The target is a Helicobacter protein, the organic solvent tolerance-like N-terminal domain-containing protein: MTHTLLKLMPILLLCAFAWGKEEVLQVSAKNFQSDMKKGITELNGEVVVTKGGDTLWADKVIIETDKKNRPQKYTAIGNVRFHTKMPDKEMKGKAKKAIYDVAKDEYQLIDNAMIEEIGKQNTIKGNVIVFNPQTQEASIKGSNQKPGVITFIIEDKKQDQ

The starting design is a 63-residue minibinder: GLLIEVIHNGEVIEATPDFPGGSNIARKRKNNIVIEILRTDDGLRIRFYKDGELVEKMDFRDE

The two are predicted to dock like this:
Amino acid sequence: MTHTLLKLMPILLLCAFAWGKEEVLQVSAKNFQSDMKKGITELNGEVVVTKGGDTLWADKVIIETDKKNRPQKYTAIGNVRFHTKMPDKEMKGKAKKAIYDVAKDEYQLIDNAMIEEIGKQNTIKGNVIVFNPQTQEASIKGSNQKPGVITFIIEDKKQDQ
Amino acid sequence: GLLIEVIHNGEVIEATPDFPGGSNIARKRKNNIVIEILRTDDGLRIRFYKDGELVEKMDFRDE
């Protein structure tokens, strides 16, 4: 059972789950403000969101809710970074902005976006990256000035040390 | 646009999804690595082969 505040969490922040223990949502920020009439909550200043082993960092996070106060959209803005753990892989990423759409279960990383698979050092870079944590599929858009880049690292064997 | 890279033992192998002559496939070969890019109805299918065996794949959708 999540706390009332915890029911607003995006599914990416719920991916990690440890053996038999409760997931704990922790949010820290320098300040926050809510406009309940508009369904908007802003977290400002060195925002850190942690759930289980997943972490998101940003300068600002905006949470939009529907008329029943259920979260519909999370927007992270400024120096966005995340680290997430899925059943068989770990991912980290960065962008200037990230959006999680609850209905689509879909993340968008926007502006100088990058996702890296930890351990394999495979990376995806683009102007916009769309990521679905359930299918683990990504799509990439470049900009007029820079292509999107998909990089895979393949190594045959390790050198003796 | 889109650039696909493989770094194999420090060497960079690059391909782009350019399909001249109306082809739906682009391949780049170097040493024992092949980057294969297929144009599909809804995007791109990218496959990486080493010594003829699939070692990594990614589907890239238009939108």

The site centers on a target strand running from Gly148 to Ile154, which pairs with the binder's first strand through backbone hydrogen bonds. The target's Ile140, Ile150, Phe152 and Ile154 offer a hydrophobic surface, bordered by its charged Lys120, Glu137 and Asp156. All structures and binding effects here are computed, not measured. Each mutant is compared with the parent sequence, meaning the best design so far.

What does Glu56Ile, in the binder's sixth strand, do?

Prediction: The mutant ranks far lower. In the parent sequence, Glu56 forms a salt bridge with the target's Lys120 and rests against its Phe152, though it also lies near the like-charged target Glu117. With isoleucine, the complex cannot be modelled reliably, so the lost charge pairing is only a plausible cause. Glu56 stays.

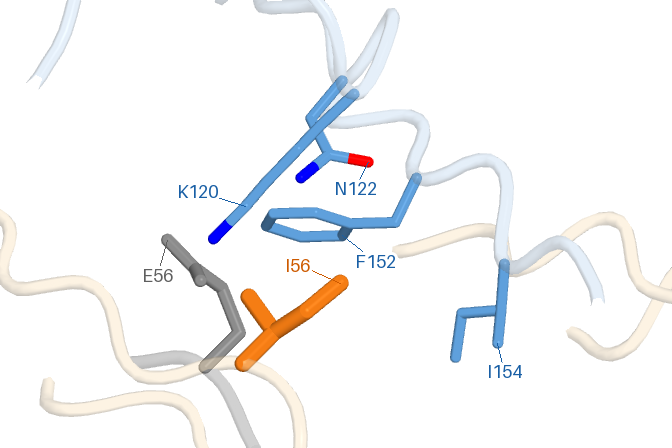
Binder mutation Glu56Ile, with the old side chain in gray, the new one in orange, and target Lys120, Asn122, Phe152 and Ile154 in blue. Each close-up shows one of several predicted models, with close polar atoms joined by dashes; some don't hold up in repeat predictions, and the text doesn't count them.

How does Arg61Tyr, farther along the same strand, fare?

Prediction: It is expected to weaken binding. The binder's Arg61 makes a salt bridge with target Glu137, which a neutral tyrosine cannot reproduce. That may explain the drop, although the mutant's placement is too uncertain to show what the ring does.

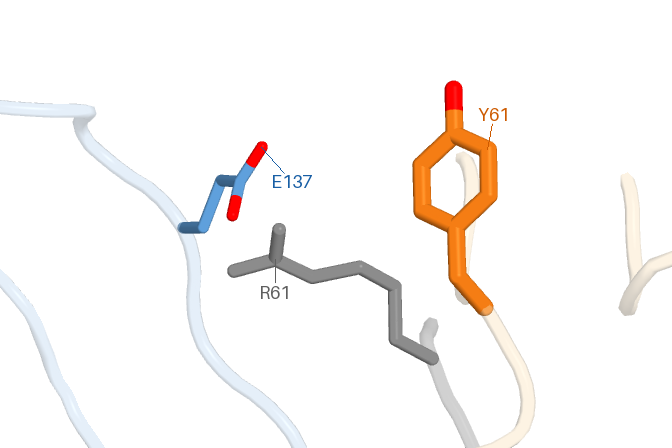
Arg61Tyr on the binder, beside target Glu137.

What about Glu56His, which gives the binder a polar ring in place of an acid?

Prediction: This mutant ranks lower than the parent sequence. Histidine can form hydrogen bonds, but it has no negative charge to offer target Lys120. No dependable binding arrangement emerges, so blaming the missing salt bridge remains an inference.

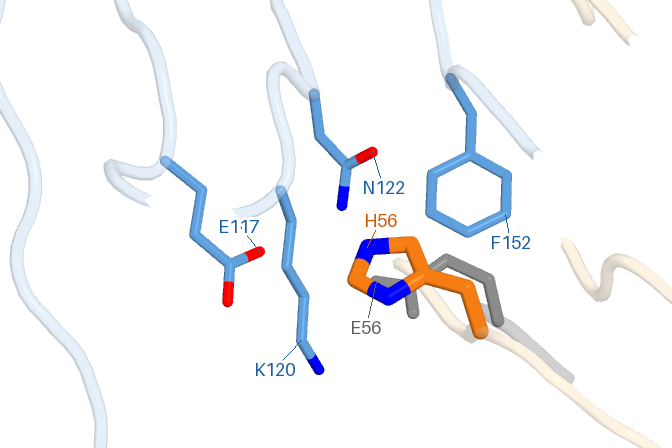
Binder Glu56His among target Glu117, Lys120, Asn122 and Phe152.

Does Arg61Lys, an exchange of one positive side chain for another, matter?

Prediction: Yes, it is predicted to strengthen binding. The binder's Lys61 keeps the salt bridge with target Glu137, now also lies against that residue, and adds a backbone hydrogen bond with target Ala138. The shorter side chain may let the backbones approach while the charges stay paired. Lys61 joins the parent sequence.

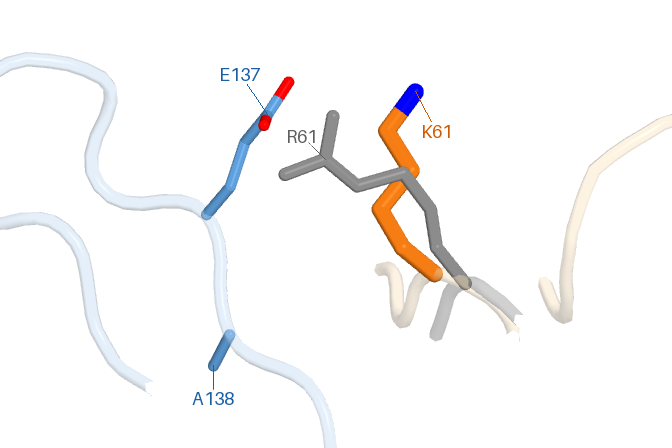
Binder Arg61Lys with target Glu137 and Ala138.

What happens when Glu63Lys reverses the charge of the binder's last residue?

Prediction: The design ranks lower. Glu63 only grazes the target's Ser139 and Lys141, and lysine finds no consistent partner. A positive charge near target Lys141 could be unfavorable, but such faint contacts do not settle the cause. Glu63 is retained.

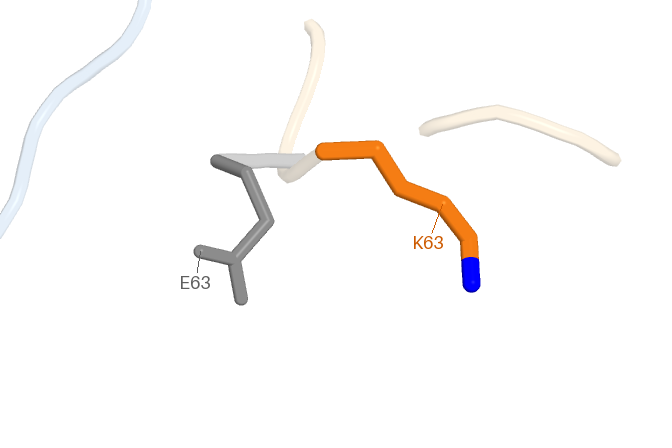
Binder Glu63Lys, with no target residue near enough to be drawn.

What is the effect of Phe48Val, in the binder's fifth strand?

Prediction: The mutant ranks higher. Valine touches target Phe152, as phenylalanine does, and the binder's Ile4 and Ile46 now reach that ring too. In exchange, binder Ile4 loses contact with target Ile150, and binder Ile7 with target Ile153. A smaller hydrophobic side chain seems to let the target's ring settle among its neighbors. Val48 is carried forward.

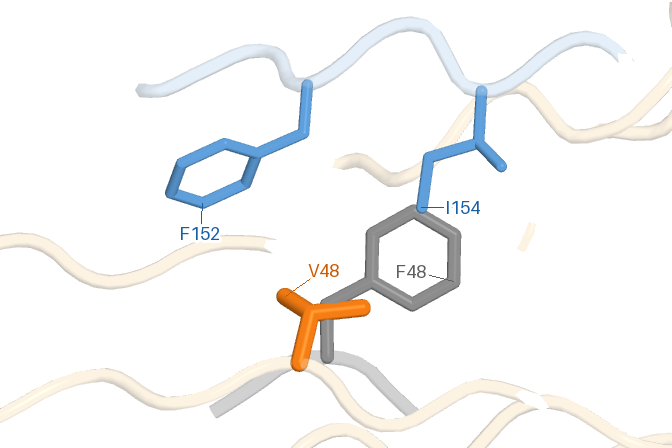
Binder Phe48Val near target Phe152 and Ile154.

How does the binder's first strand respond to His8Tyr?

Prediction: The ranking is essentially unchanged. Like histidine, tyrosine lies against target Ile154 and Asp156 and hydrogen bonds to the latter. Next door, the binder's Asn9 loses its hydrogen bonds to those same residues, and the contacts do not explain why this costs so little. The parent sequence keeps His8.

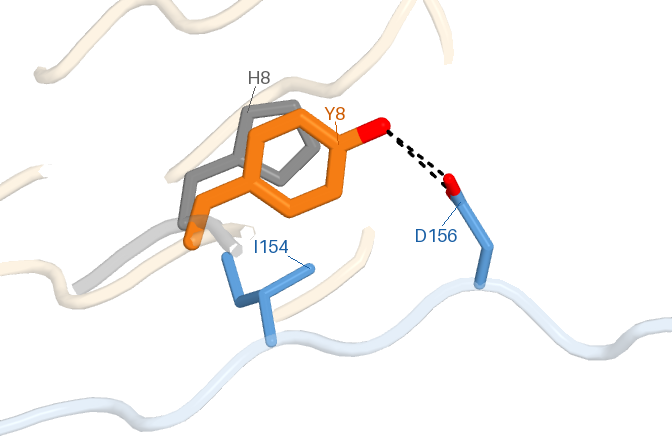
Binder His8Tyr alongside target Ile154 and Asp156.

What if Ile46Met puts a more flexible side chain in the binder's fifth strand?

Prediction: Modelled binding weakens. Ile46 sits against target Phe152, whereas methionine makes no lasting contact with the target. New contacts from binder Leu3 to target Pro147 and from binder Ile4 to target Ile150 do not make up the difference. The branched isoleucine probably supports the ring better, and it stays.

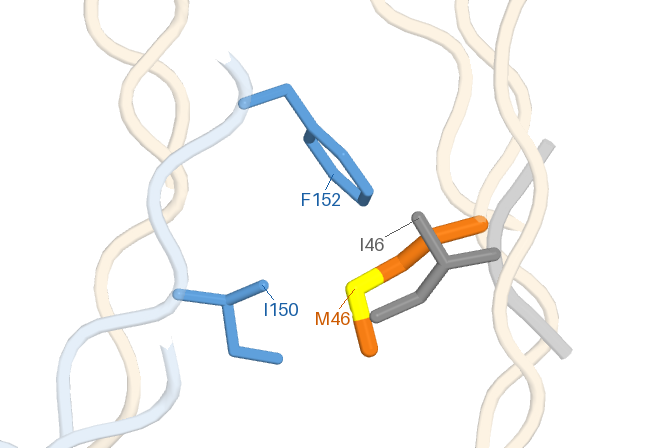
Binder Ile46Met with target Ile150 and Phe152.

Does Glu5Leu, in the middle of the binder's first strand, make a difference?

Prediction: The mutant ranks about level with the parent sequence. Leucine preserves the backbone hydrogen bonds to target Ile150 and Phe152 and the contacts with Val149 and Thr151. It gives up glutamate's hydrogen bond to target Thr151, while binder Ile7 regains target Ile153. Backbone pairing appears to matter more here than the side chain. Glu5 remains.

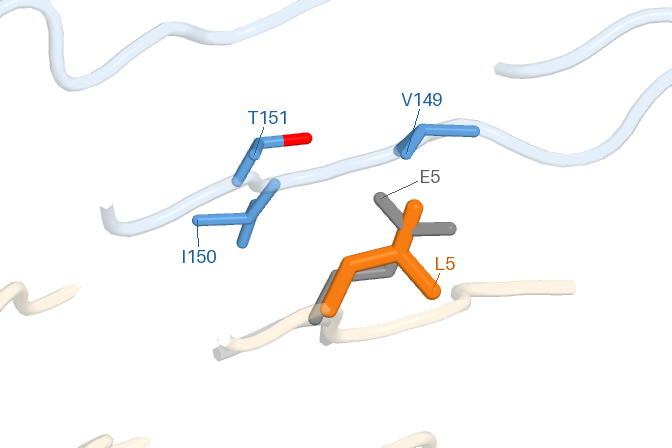
Binder Glu5Leu beside target Val149, Ile150 and Thr151.

What does Val48Arg do in the binder's fifth strand?

Prediction: It is predicted to weaken binding greatly. Val48 meets target Phe152 in a hydrophobic cluster, where a long, charged arginine would probably be hard to fit and costly to bury. The mutant yields no trustworthy model of the complex to confirm this, and valine stays.

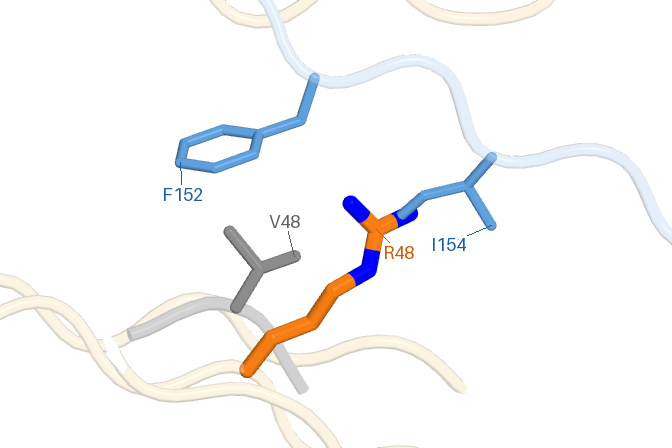
The Val48Arg binder laid onto the parent's pose, with target Phe152 and Ile154.

How does a large aromatic residue at the binder's tail, Glu63Trp, compare?

Prediction: It ranks about the same. Tryptophan merely brushes target Ile140, replacing glutamate's equally faint contacts with target Ser139 and Lys141. Since the negative charge can go at little cost, the earlier lysine result may reflect the added positive charge. The mutation is not kept.

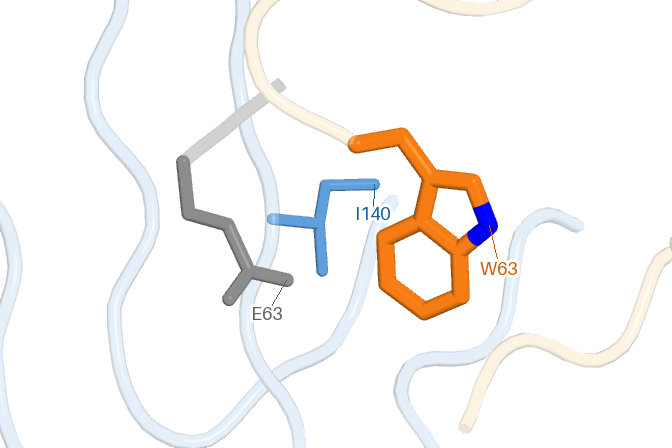
Glu63Trp near target Ile140, with the old binder laid onto the new pose.

What follows from shortening a binder side chain with Lys61Ser?

Prediction: The result is a lower rank. Serine retains the backbone hydrogen bond with target Ala138 but loses both the salt bridge and the close packing with target Glu137. Together with the tyrosine mutant, this suggests that the position benefits from a positive charge. Lys61 stays.

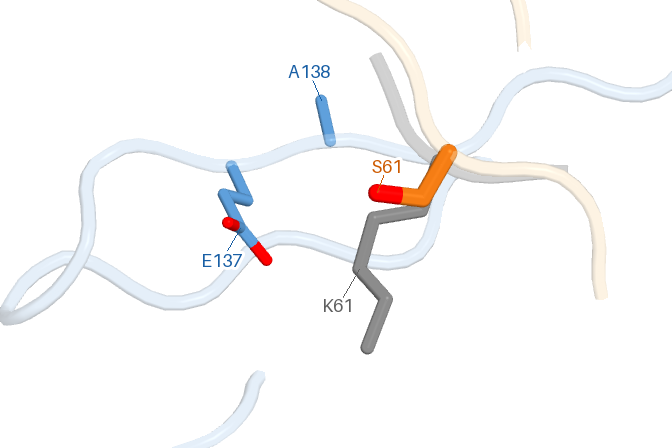
Binder Lys61Ser next to target Glu137 and Ala138.

What happens when Gly1Met gives the binder's first residue a side chain?

Prediction: Computed binding holds about steady. The backbone hydrogen bond to target Gly148 persists, methionine leans on target Pro147, and binder Leu2 picks up target Ile140. These additions at the end of the chain may be too peripheral to count for much. Gly1 is retained.

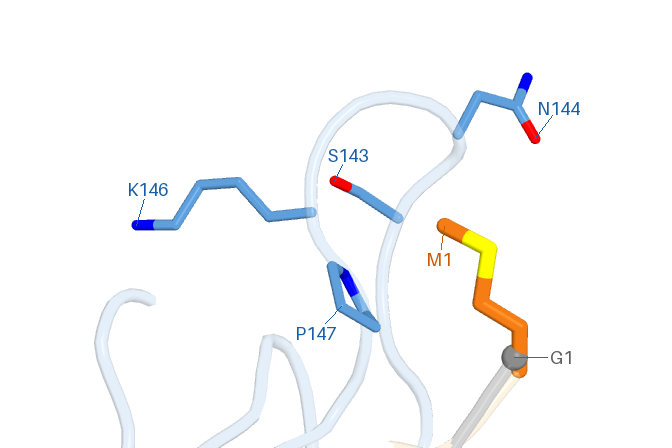
Binder Gly1Met with target Ser143, Asn144, Lys146 and Pro147.

How does Glu56Tyr fare in the binder's sixth strand?

Prediction: It ranks far lower than the parent sequence. Glu56 at this stage pairs with target Lys120, hydrogen bonds to Asn122 and touches Phe152. Tyrosine spreads across target Lys120, Asn122, Phe152 and Ile154 and hydrogen bonds to the Ile153 backbone, while binder Ile4 regains target Ile150. Yet the salt bridge and the bond to Asn122 are gone. As with isoleucine and histidine, the likely lesson is that this spot needs its negative charge, so Glu56 stays.

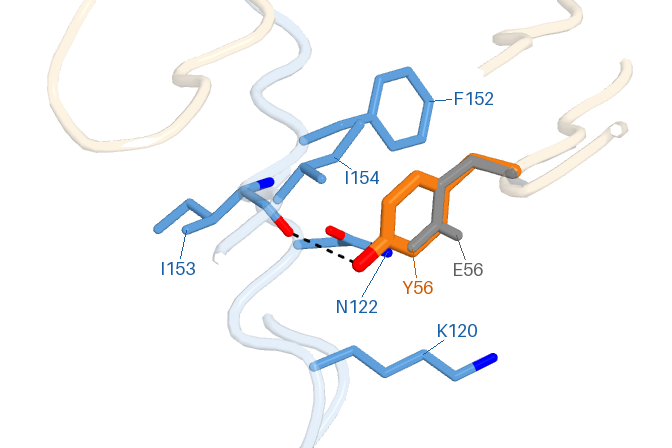
Binder Glu56Tyr among target Lys120, Asn122, Phe152, Ile153 and Ile154.

What about Phe60Val, on that same binder strand?

Prediction: This mutation is expected to strengthen binding. Phe60 reaches target Ile124, Ala138, Ile140 and Ile150, while valine touches only Ile140. Elsewhere, binder Ile7 recovers its contact with target Ile153. Removing the ring may let the two proteins sit together more comfortably, though the contacts alone do not explain the gain. Val60 enters the parent sequence.

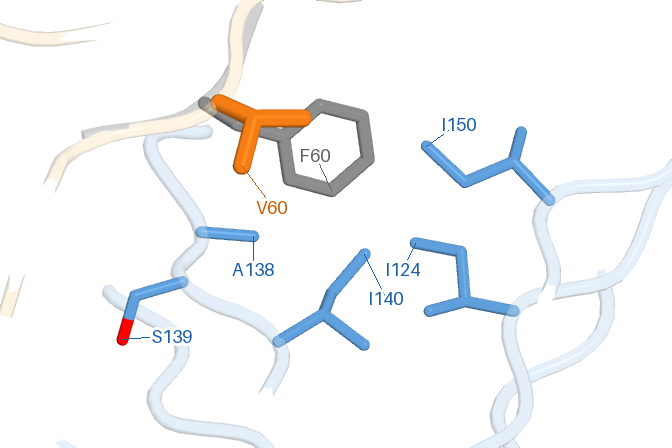
Binder Phe60Val with target Ile124, Ala138, Ser139, Ile140 and Ile150.

Does Leu3Ile, which moves a branch point in the binder's first strand, change anything?

Prediction: The ranking hardly moves. Isoleucine keeps the backbone hydrogen bonds to target Gly148 and Ile150 and the contact with Pro147, but no longer reaches Val149. The intact strand pairing probably accounts for the tolerance. Leu3 stays.

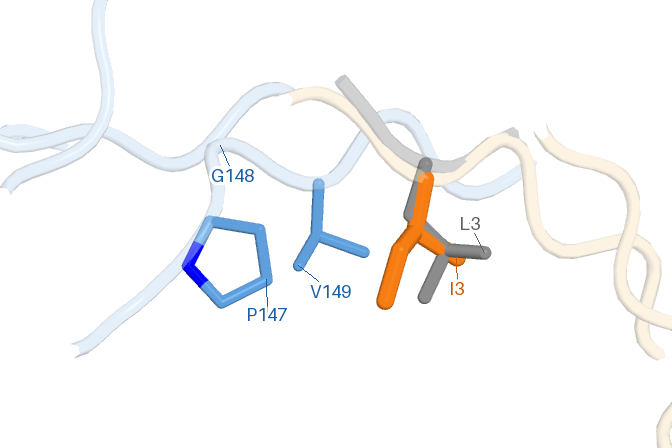
Binder Leu3Ile beside target Pro147, Gly148 and Val149.

The best design overall combines Phe48Val, Phe60Val and Arg61Lys. It ranks far higher than the starting design, and its interface is modelled with confidence.

Its sequence is: GLLIEVIHNGEVIEATPDFPGGSNIARKRKNNIVIEILRTDDGLRIRVYKDGELVEKMDVKDE

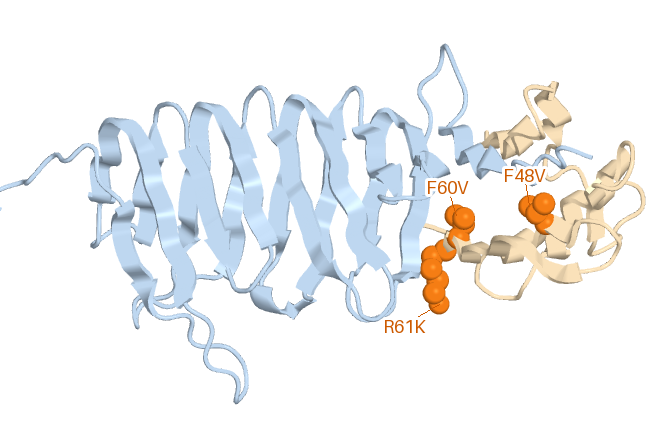
The whole final complex, with the target in pale blue, the binder in pale orange, and the binder's changed side chains, Val48, Val60 and Lys61, as orange spheres.

Against this target, the predictions favor a binder that pairs with the target strand from Gly148 to Ile154, here through the backbones of binder residues 1, 3, 5, 7 and 9. The side chains tried at binder positions 1, 3, 5 and 8 make little difference.

Over the hydrophobic surface, they favor compact, branched side chains at binder positions 46, 48 and 60. Ile46 and Val48 meet target Phe152, joined by the binder's Ile4, Val6 and Met58, while Val60 meets target Ile140. Phenylalanine at 48 or 60, methionine at 46 and especially arginine at 48 are best avoided.

Around the rim, they favor complementary charges: binder Glu56 for target Lys120, and binder Lys61, in preference to arginine, for target Glu137. The final model also pairs binder Lys50, which is untested, with target Asp156, and binder Glu63 with target Lys141. The changes to avoid here are a lysine at binder position 63 and the loss of charge at 56 or 61, even when the replacement touches more of the target.